# Designing a minibinder against an Mx-like protein

The target is the interferon-induced GTP-binding protein Mx-like from Sinocyclocheilus anshuiensis.

Target sequence: MELPGFMNYRMFQKILQDHVAKLKDPAMNLLNAIKDLIIKQFTDVVSECFQNYHVLQNTTKDKINNIQLTQLEKAEQRISEQFEMENRIYTQDPIFLKILSEITNETFSEKELPVFDKKCKYSQMLEAYYEIVVQRMADQLPMMITFYMLQETAQLLTIDTMKLLEKPDVHELLSEDSDVSKKRKDLRARLNRLTSATKAISIFFL

Starting binder: MLSLREAVEQYFGNLLVQLLEAYDDDDDDDDDDDDDGEARRLFIRLLARFVLSLRELFLFFAEDDLPGDPRSYFFRFR

Here is the predicted structure of the unmutated complex.
Amino acid sequence: MELPGFMNYRMFQKILQDHVAKLKDPAMNLLNAIKDLIIKQFTDVVSECFQNYHVLQNTTKDKINNIQLTQLEKAEQRISEQFEMENRIYTQDPIFLKILSEITNETFSEKELPVFDKKCKYSQMLEAYYEIVVQRMADQLPMMITFYMLQETAQLLTIDTMKLLEKPDVHELLSEDSDVSKKRKDLRARLNRLTSATKAISIFFL
Amino acid sequence: MLSLREAVEQYFGNLLVQLLEAYDDDDDDDDDDDDDGEARRLFIRLLARFVLSLRELFLFFAEDDLPGDPRSYFFRFR
């Protein structure tokens, strides 16, 4: 047999945890949607800046995708850790008392804290605290997404791209189109052979 | 404390200085076989343009909310 107050707290905690857990999938969907937008932006910059240099362009696009895979995992882990921390009911945020006062039409402060079953129902406490969780996540998600998917990605990409200066094979990276270059060289070689043959024929019939 | 804009300008500015120093180190016209030097200088110019474009992309996101208004999106699932 559980104590009556203990049973009510455990049920409150379970209901809250279930509601908070439902926020995780929308948070992960938002991360992936923003990742797709950011990858497109980085890819567009590469295409514009390296327009005629397809080897460099493809190399840099591959770097973007590899960095983004790593950064996505980091962001997902950080978001998951935030949701794990939210399993513990905790707030020192005075906005909790403000929200609860609005919901109950009562006045609460640090000097007049809510007392369960006197001025507050479980549903009102749940709603007030759930708003705190939503507000924390709404502030933290843009910061997490921006840090991993934009800031750190840009830093890692510039580091990796700058390292290409240290390699001796820069000519391969600057190849515009090796097939076109080979065709041009082959056509010039054919023209030179035909010109030489024409000269030789002309001499023979003189 | 540097603002976000100032920190971004300092980071990308430092990268552009590094590229300028690399460009000046390779500006040796005494080499009769200039193809490697010219290719490297072209590559450095491409990287400088890329760094400038990344800076502008970063400032666009830093001065505006993330594309798609992620805070408003998240509140819709509340």
């Amino acid at each position: 047999m559980e104590l009556p107050g203990f049973m009510n707290y455990r049920m409150f905690q379970k209901i809250l945890q279930d509601h908070v857990a439902k926020l995780k999938d929308p948070a992960m969907n938002l991360l992936n949607a923003i990742k797709d937008l950011i990858i497109k932006q980085f890819t567009d910059v590469v295409s514009e800046c390296f327009q005629n240099y397809h080897v460099l362009q493809n190399t840099t696009k591959d770097k973007i995708n590899n960095i983004q895979l790593t950064q996505l995992e980091k962001a997902e882990q950080r978001i998951s850790e935030q949701f794990e921390m939210e399993n513990r009911i905790y707030t020192q945020d005075p906005i909790f008392l403000k929200i609860l006062s609005e919901i109950t039409n009562e006045t609460f402060s640090e000097k007049e804290l809510p007392v369960f079953d006197k001025k507050c129902k479980y549903s009102q406490m749940l709603e007030a605290y759930y708003e705190i969780v939503v507000q924390r996540m709404a502030d933290q998600l843009p910061m997490m997404i921006t840090f991993y998917m934009l800031q750190e990605t840009a830093q890692l990409l510039t580091i990796d791209t700058m390292k290409l200066l240290e390699k001796p094979d820069v000519h391969e990276l600057l190849s515009e189109d090796s097939d076109v270059s080979k065709k041009r060289k082959d056509l010039r070689a054919r023209l030179n052979r035909l010109t030489s043959a024409t000269k030789a024929i002309s001499i023979f019939f003189l | 404390m540097l603002s976000l804009r100032e920190a971004v300008e300092q980071y990308f500015g430092n990268l552009l200085v590094q590229l300028l120093e690399a460009y000046d180190d390779d500006d040796d016209d005494d080499d009769d076989d200039d193809d490697d030097g010219e290719a490297r200088r072209l590559f450095i110019r491409l990287l400088a343009r890329f760094v400038l474009s990344l800076r502008e992309l970063f400032l666009f996101f830093a001065e505006d909310d993330l594309p798609g208004d992620p805070r408003s999106y998240f509140f819709r699932f509340r």

Every structure and outcome here is a computed prediction, untested by experiment.

Step 1. We begin with the binder changes Asp36→Glu, Ile44→Val, Tyr73→Trp and Arg78→Gly. In that order, the original residues meet the target at His171, Leu165, Leu30 and Glu131, the last through a salt bridge. The variant ranks worse, so the starting design remains the current lead. It cannot be placed reliably on the target. Glycine cannot form that salt bridge, but any of the changes could be responsible.

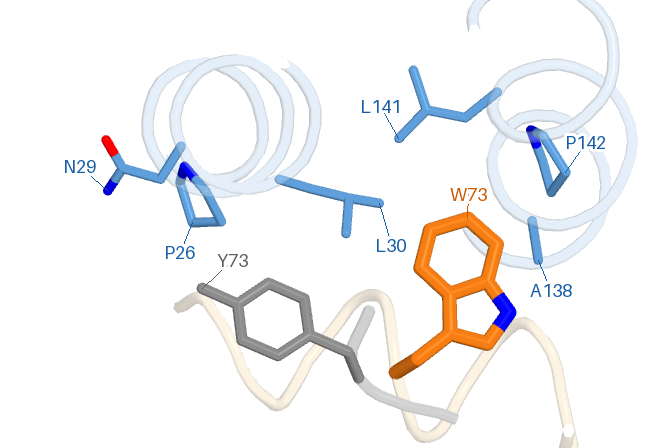
Tyr73→Trp with target Pro26, Leu30 and Pro142, showing the old side chain in gray, the new in orange and target residues in blue. Here and below, any dashes link polar atoms that lie close in one sampled model; the discussion ignores those that don't recur across predictions.

Step 2. Next come Ile44→Lys, Phe50→Lys, Phe58→Leu and Phe61→Lys. Binder Phe50 sits among target Val45, Val46, Cys49, Phe50, Thr60 and Leu157, while the others touch target Leu165, Leu150, Gln151 and Gln41. Predicted binding is weaker, and we drop the changes. No trustworthy complex emerges, plausibly because burying charged lysines against a largely hydrophobic surface is costly.

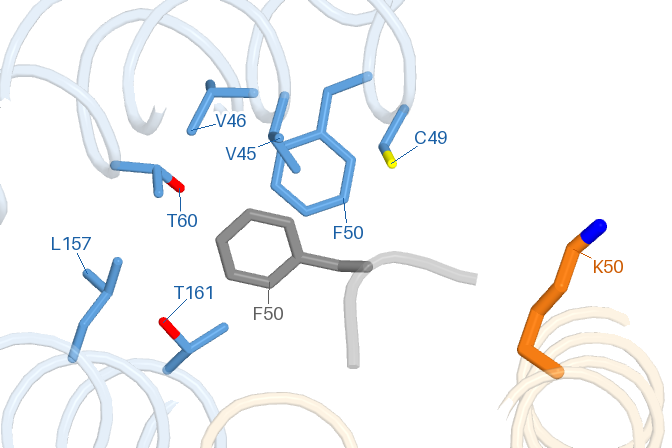
Phe50→Lys, overlaid beside target Val45, Val46, Cys49 and Phe50.

Step 3. We try Leu42→Val, Leu46→Trp and Leu57→Gly in the binder's second helix. The first two leucines cover target Phe50, Tyr53 and Leu174, and the third meets target Gln41 and Phe42. The calculation disfavors this set and leaves its position uncertain. Glycine may loosen the helix, and tryptophan may crowd its neighbors.

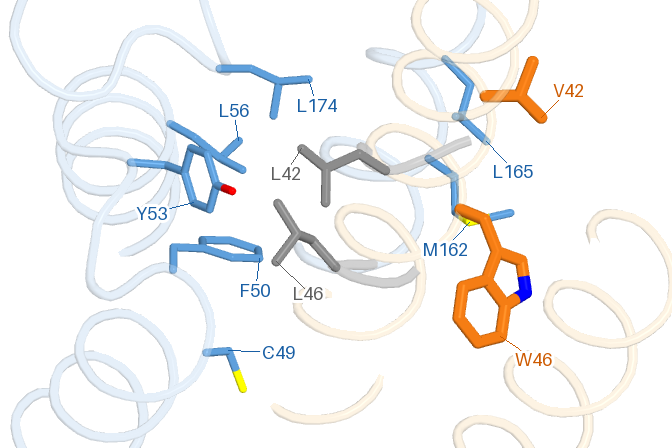
Leu46→Trp and Leu42→Val, overlaid beside target Phe50, Tyr53 and Leu174.

Step 4. Now consider Leu4→Met, Tyr11→Gln, Asp36→Glu and Phe75→Arg. Binder Leu4 has no consistent partner, Tyr11 meets target Gln155 and Thr158, Asp36 hydrogen-bonds to target His171, and Phe75 rests on target Val134 and Ala138. Computed binding goes up, and this becomes the current lead. Met4 reaches target Thr146, Gln11 and Glu36 stay in contact, and Arg75 forms a salt bridge with target Glu131. Charge pairing and added packing may both help, though we cannot separate them.

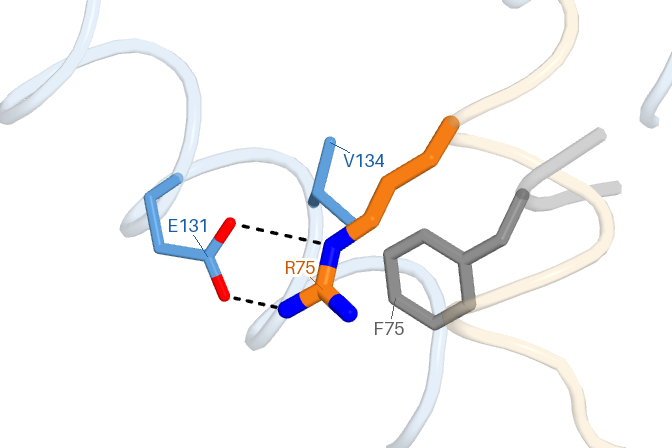
Phe75→Arg, overlaid beside target Glu131 and Val134.

Step 5. Here the changes are Leu57→Met and Phe77→Glu. The leucine lies against target Gln41 and Phe42, and the phenylalanine, in the third helix, against target Pro26. The pair ranks far worse and is discarded. There is no dependable structure to inspect, but glutamate may be a poor partner for the proline ring, or flexible methionine may pack less firmly.

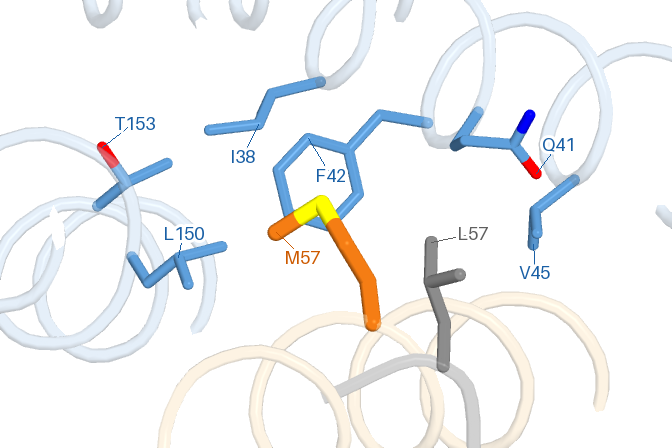
Leu57→Met, overlaid beside target Gln41, Phe42 and Val45.

Step 6. We turn to Asp26→Val, Phe61→Leu and Phe74→Leu. Binder Asp26 makes no lasting contact, Phe61 touches target Gln41 and Leu150, and Phe74 spans a hydrophobic patch including target Leu23, Met137, Ala138 and Leu141. Predicted binding is stronger, and we keep all three. Val26 stays off the interface, Leu61 retains target Leu150, and Leu74 covers less of its patch. Smaller side chains may let the third helix settle differently, since the backbone of binder Phe77 now hydrogen-bonds to target Tyr130.

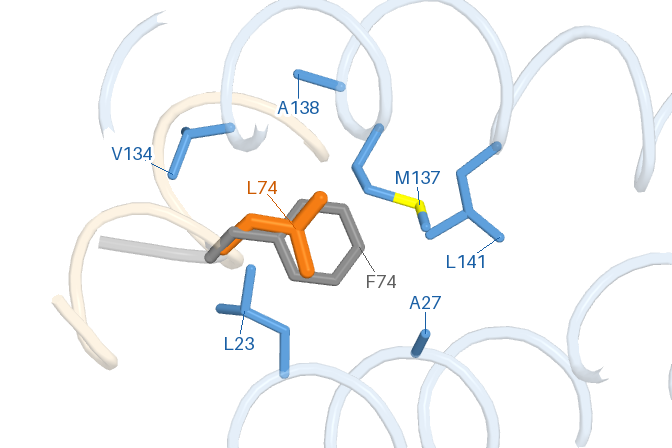
Phe74→Leu with target Leu23, Met137, Ala138 and Leu141.

Step 7. Take Phe12→Met, Ala22→Met and Pro70→Leu. The first two residues touch target Ala154 and Leu165 respectively, and the proline lies against target Leu30 and Pro142. Computed binding goes down sharply, so the current lead stands. The new residues keep those partners, but binder Arg40 loses its hydrogen bonds to the target backbone at Leu165 and Lys167. Perhaps the bulkier Met22, now also touching target Met162, disturbs that region.

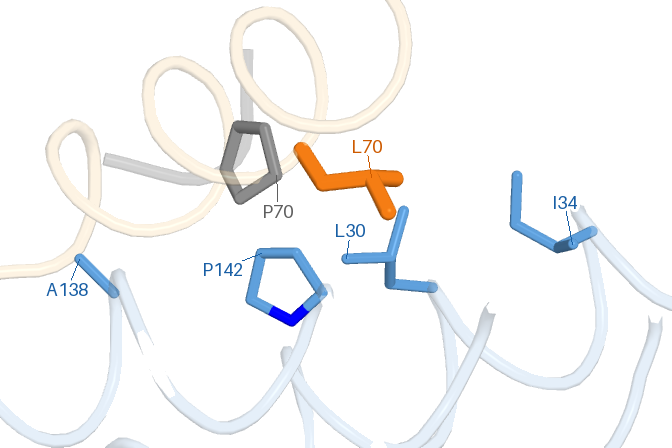
Pro70→Leu with target Leu30, Ile34 and Pro142.

Step 8. This step combines Arg45→Ser, Phe50→Gln and Arg55→Glu. Neither arginine regularly touches the target, whereas the phenylalanine occupies the patch around target Val45, Val46 and Phe50. The variant is strongly disfavored by the calculation, with no reliable placement. As in step 2, a polar replacement for binder Phe50 is the natural suspect, though the altered charge could also matter.

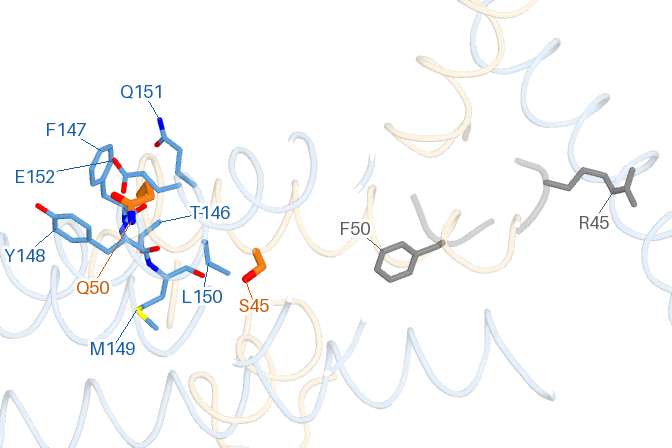
Phe50→Gln and Arg45→Ser, overlaid, with target residues Thr146 through Glu152 drawn.

Step 9. Next we have Ala39→Val, Leu66→His and Tyr73→Leu. The alanine only grazes the target near His171, and the leucine contacts target Ile34, Pro142 and Ile145. The tyrosine rests on target Pro26 and Leu30 and hydrogen-bonds to that proline's backbone. Predicted binding is much weaker, and the bound arrangement is unresolved. Leucine cannot supply tyrosine's side-chain hydrogen bond, and histidine may be too polar for its site.

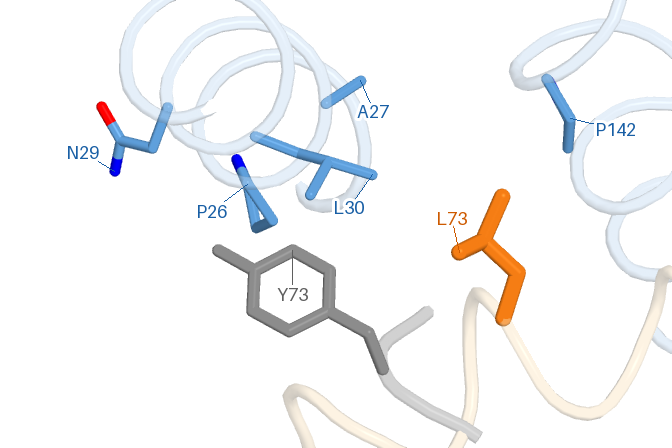
Tyr73→Leu, overlaid beside target Pro26 and Leu30.

Step 10. Tyr73→Leu now comes with Glu36→Val and Pro67→Asp. The tyrosine sits as before, the glutamate brushes target Pro168 and His171, and the proline touches target Leu37. This ranks far worse than the current lead. The modelled binder relocates: Val36 meets target His19 and Tyr130, Leu73 meets target Phe204, and Asp67 has no stable partner. Tyr73 may help position the third helix, although it is never changed alone.

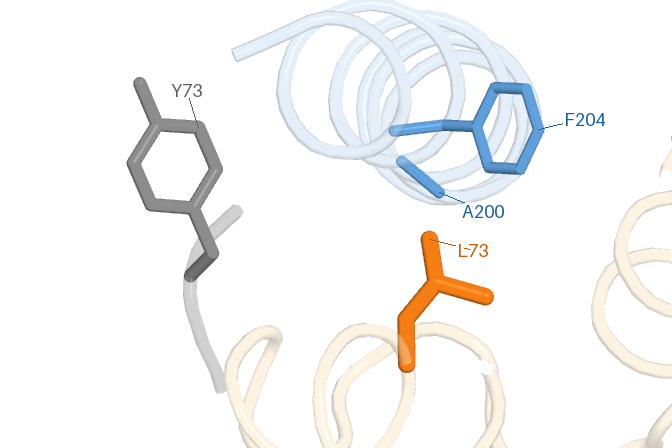
Tyr73→Leu, overlaid beside target Ala200 and Phe204.

Step 11. What about Leu46→Gln and Arg71→Ala? The leucine lies against target Phe50 and Tyr53, while the arginine touches target Ala138 and forms a salt bridge with target Asp139. Computed binding is essentially unchanged, and we keep the current lead. Gln46 holds the same aromatic partners, and Ala71 hardly reaches the target. That salt bridge appears dispensable, unless the two changes offset each other.

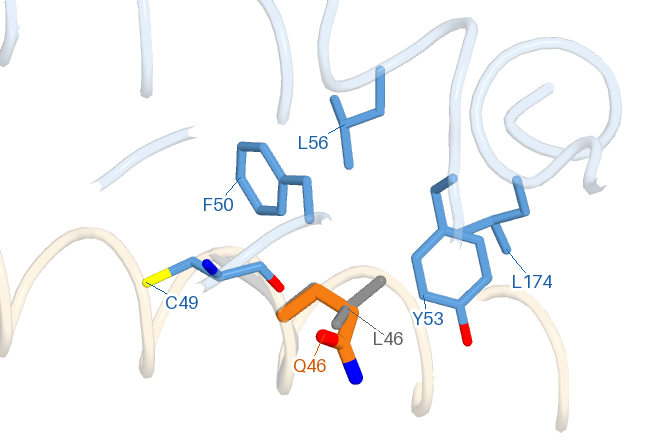
Leu46→Gln with target Phe50 and Tyr53.

Step 12. Gln11→Tyr restores a starting residue, alongside Asp35→Glu. The glutamine contacts target Gln155, and the aspartate skims target His171. The calculation favors this pair, and both carry forward. Tyr11 spreads across target Ala154, Gln155 and Thr158, while Glu35 has no persistent contact. The ring's broad surface is therefore the likelier explanation, suggesting that step 4 gains despite removing it.

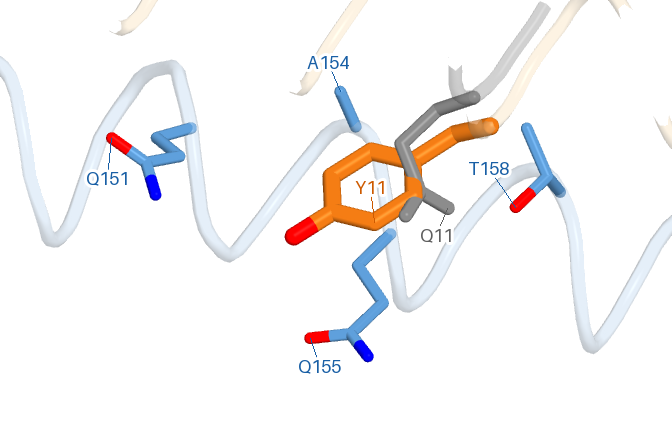
Gln11→Tyr with target Gln151, Ala154, Gln155 and Thr158.

Step 13. We now make Leu57→Phe, Pro67→Glu and Pro70→Leu. The leucine meets target Gln41 and Phe42, Pro67 meets target Leu37, and Pro70 meets target Leu30 and Pro142. The variant ranks better and becomes the current lead. Phe57 keeps the same partners, Glu67 lies along target Pro142 and Met143 and hydrogen-bonds to target Thr146, and Leu70 adds target Ile34. Removing prolines may also steady the third helix. Since Leu70 is accommodated here, the drop in step 7 more likely involves the methionines.

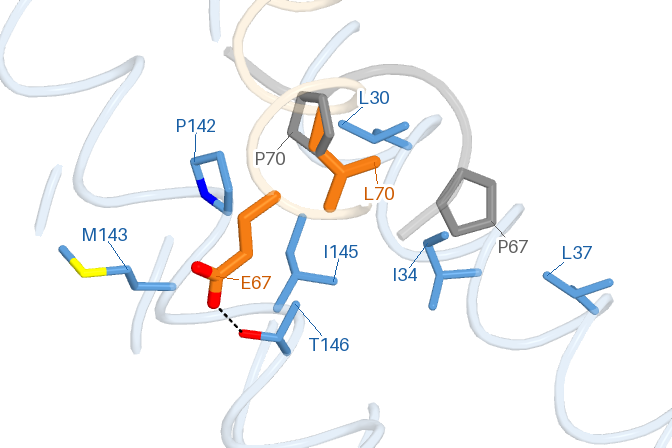
Pro70→Leu and Pro67→Glu with target Leu30, Ile34, Pro142, Met143 and Thr146.

Step 14. Two leucines change, Leu47→Phe and Leu66→Phe. They currently touch target Leu165 and Thr146 respectively. Predicted binding is far weaker, and neither is kept. Phe47 shifts to target Phe50 and Thr161, Phe66 shifts to target Ile34 and Leu150, and the binder's first helix loses some of its earlier contacts. The larger rings may push neighboring side chains out of place.

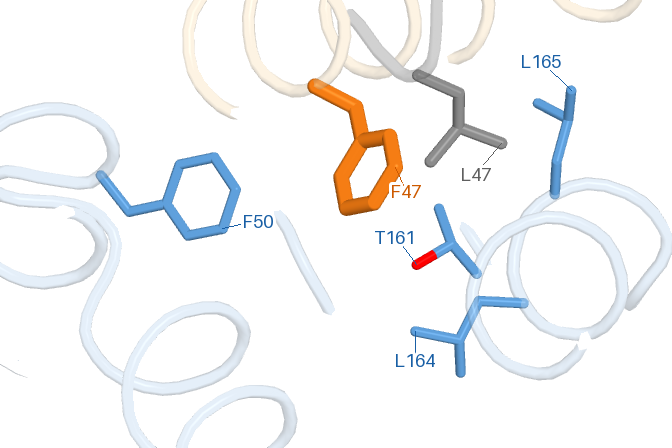
Leu47→Phe with target Phe50, Thr161, Leu164 and Leu165.

Step 15. We try Ala39→Glu, Leu66→Ile, Leu74→Trp and Phe77→Met. Binder Ala39 grazes target Val170 and Leu174, and Leu66 touches target Thr146. Leu74 sits among target Ala27, Leu30, Leu141 and Pro142, and Phe77 rests on target Pro26. The ranking is about level, so the current lead stays. Glu39 hydrogen-bonds to target His171 and Trp74 covers a wider patch, while Ile66 and Met77 make only glancing contact. Gains and losses may cancel.

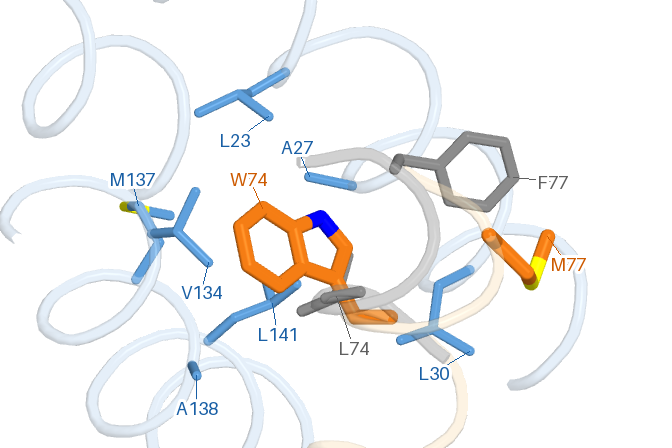
Leu74→Trp and Phe77→Met with target Leu23, Ala27, Val134, Met137 and Leu141.

The best design overall comes from step 13. It ranks far better than the start, and its interface is predicted with confidence.

Final binder: MLSMREAVEQYFGNLLVQLLEAYDDVDDDDDDDDEEGEARRLFIRLLARFVLSLREFFLFLAEDDLEGDLRSYLRRFR

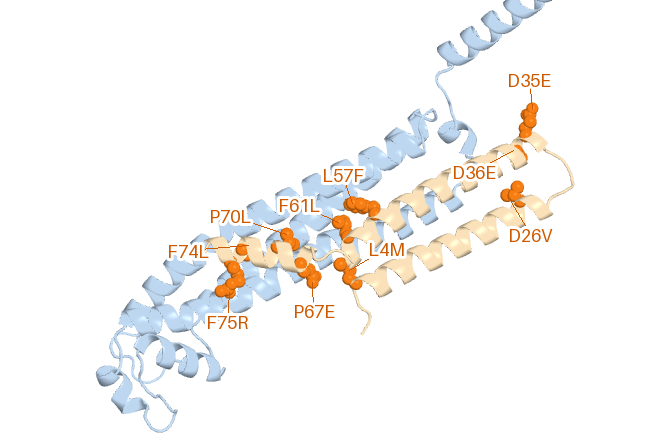
The final complex, with the target pale blue, the binder pale orange and side chains that differ from the start as orange spheres.

So what does this target want? The predictions favor a broad hydrophobic face spread over three binder helices. In the first, Tyr11 lays an aromatic ring against target Ala154, Gln155 and Thr158. In the second, Phe43 covers target Leu56, Leu164 and Leu173, Phe50 fills the patch around target Val46, and Phe57 and Phe58 meet target Phe42. In the third, Leu70, Tyr73 and Leu74 gather around target Leu30, with position 74 also accepting larger rings.

Around that face, the favored design places polar partners: Arg40 for the target backbone near Leu165, Glu67 for target Thr146, and Arg75 and Arg78 for target Glu131.

The predictions disfavor variants with polar residues at binder position 50, replacements for Tyr73, or added bulk at 22 or at 47 and 66 together. Because the changes always come in groups, each of these preferences remains an inference.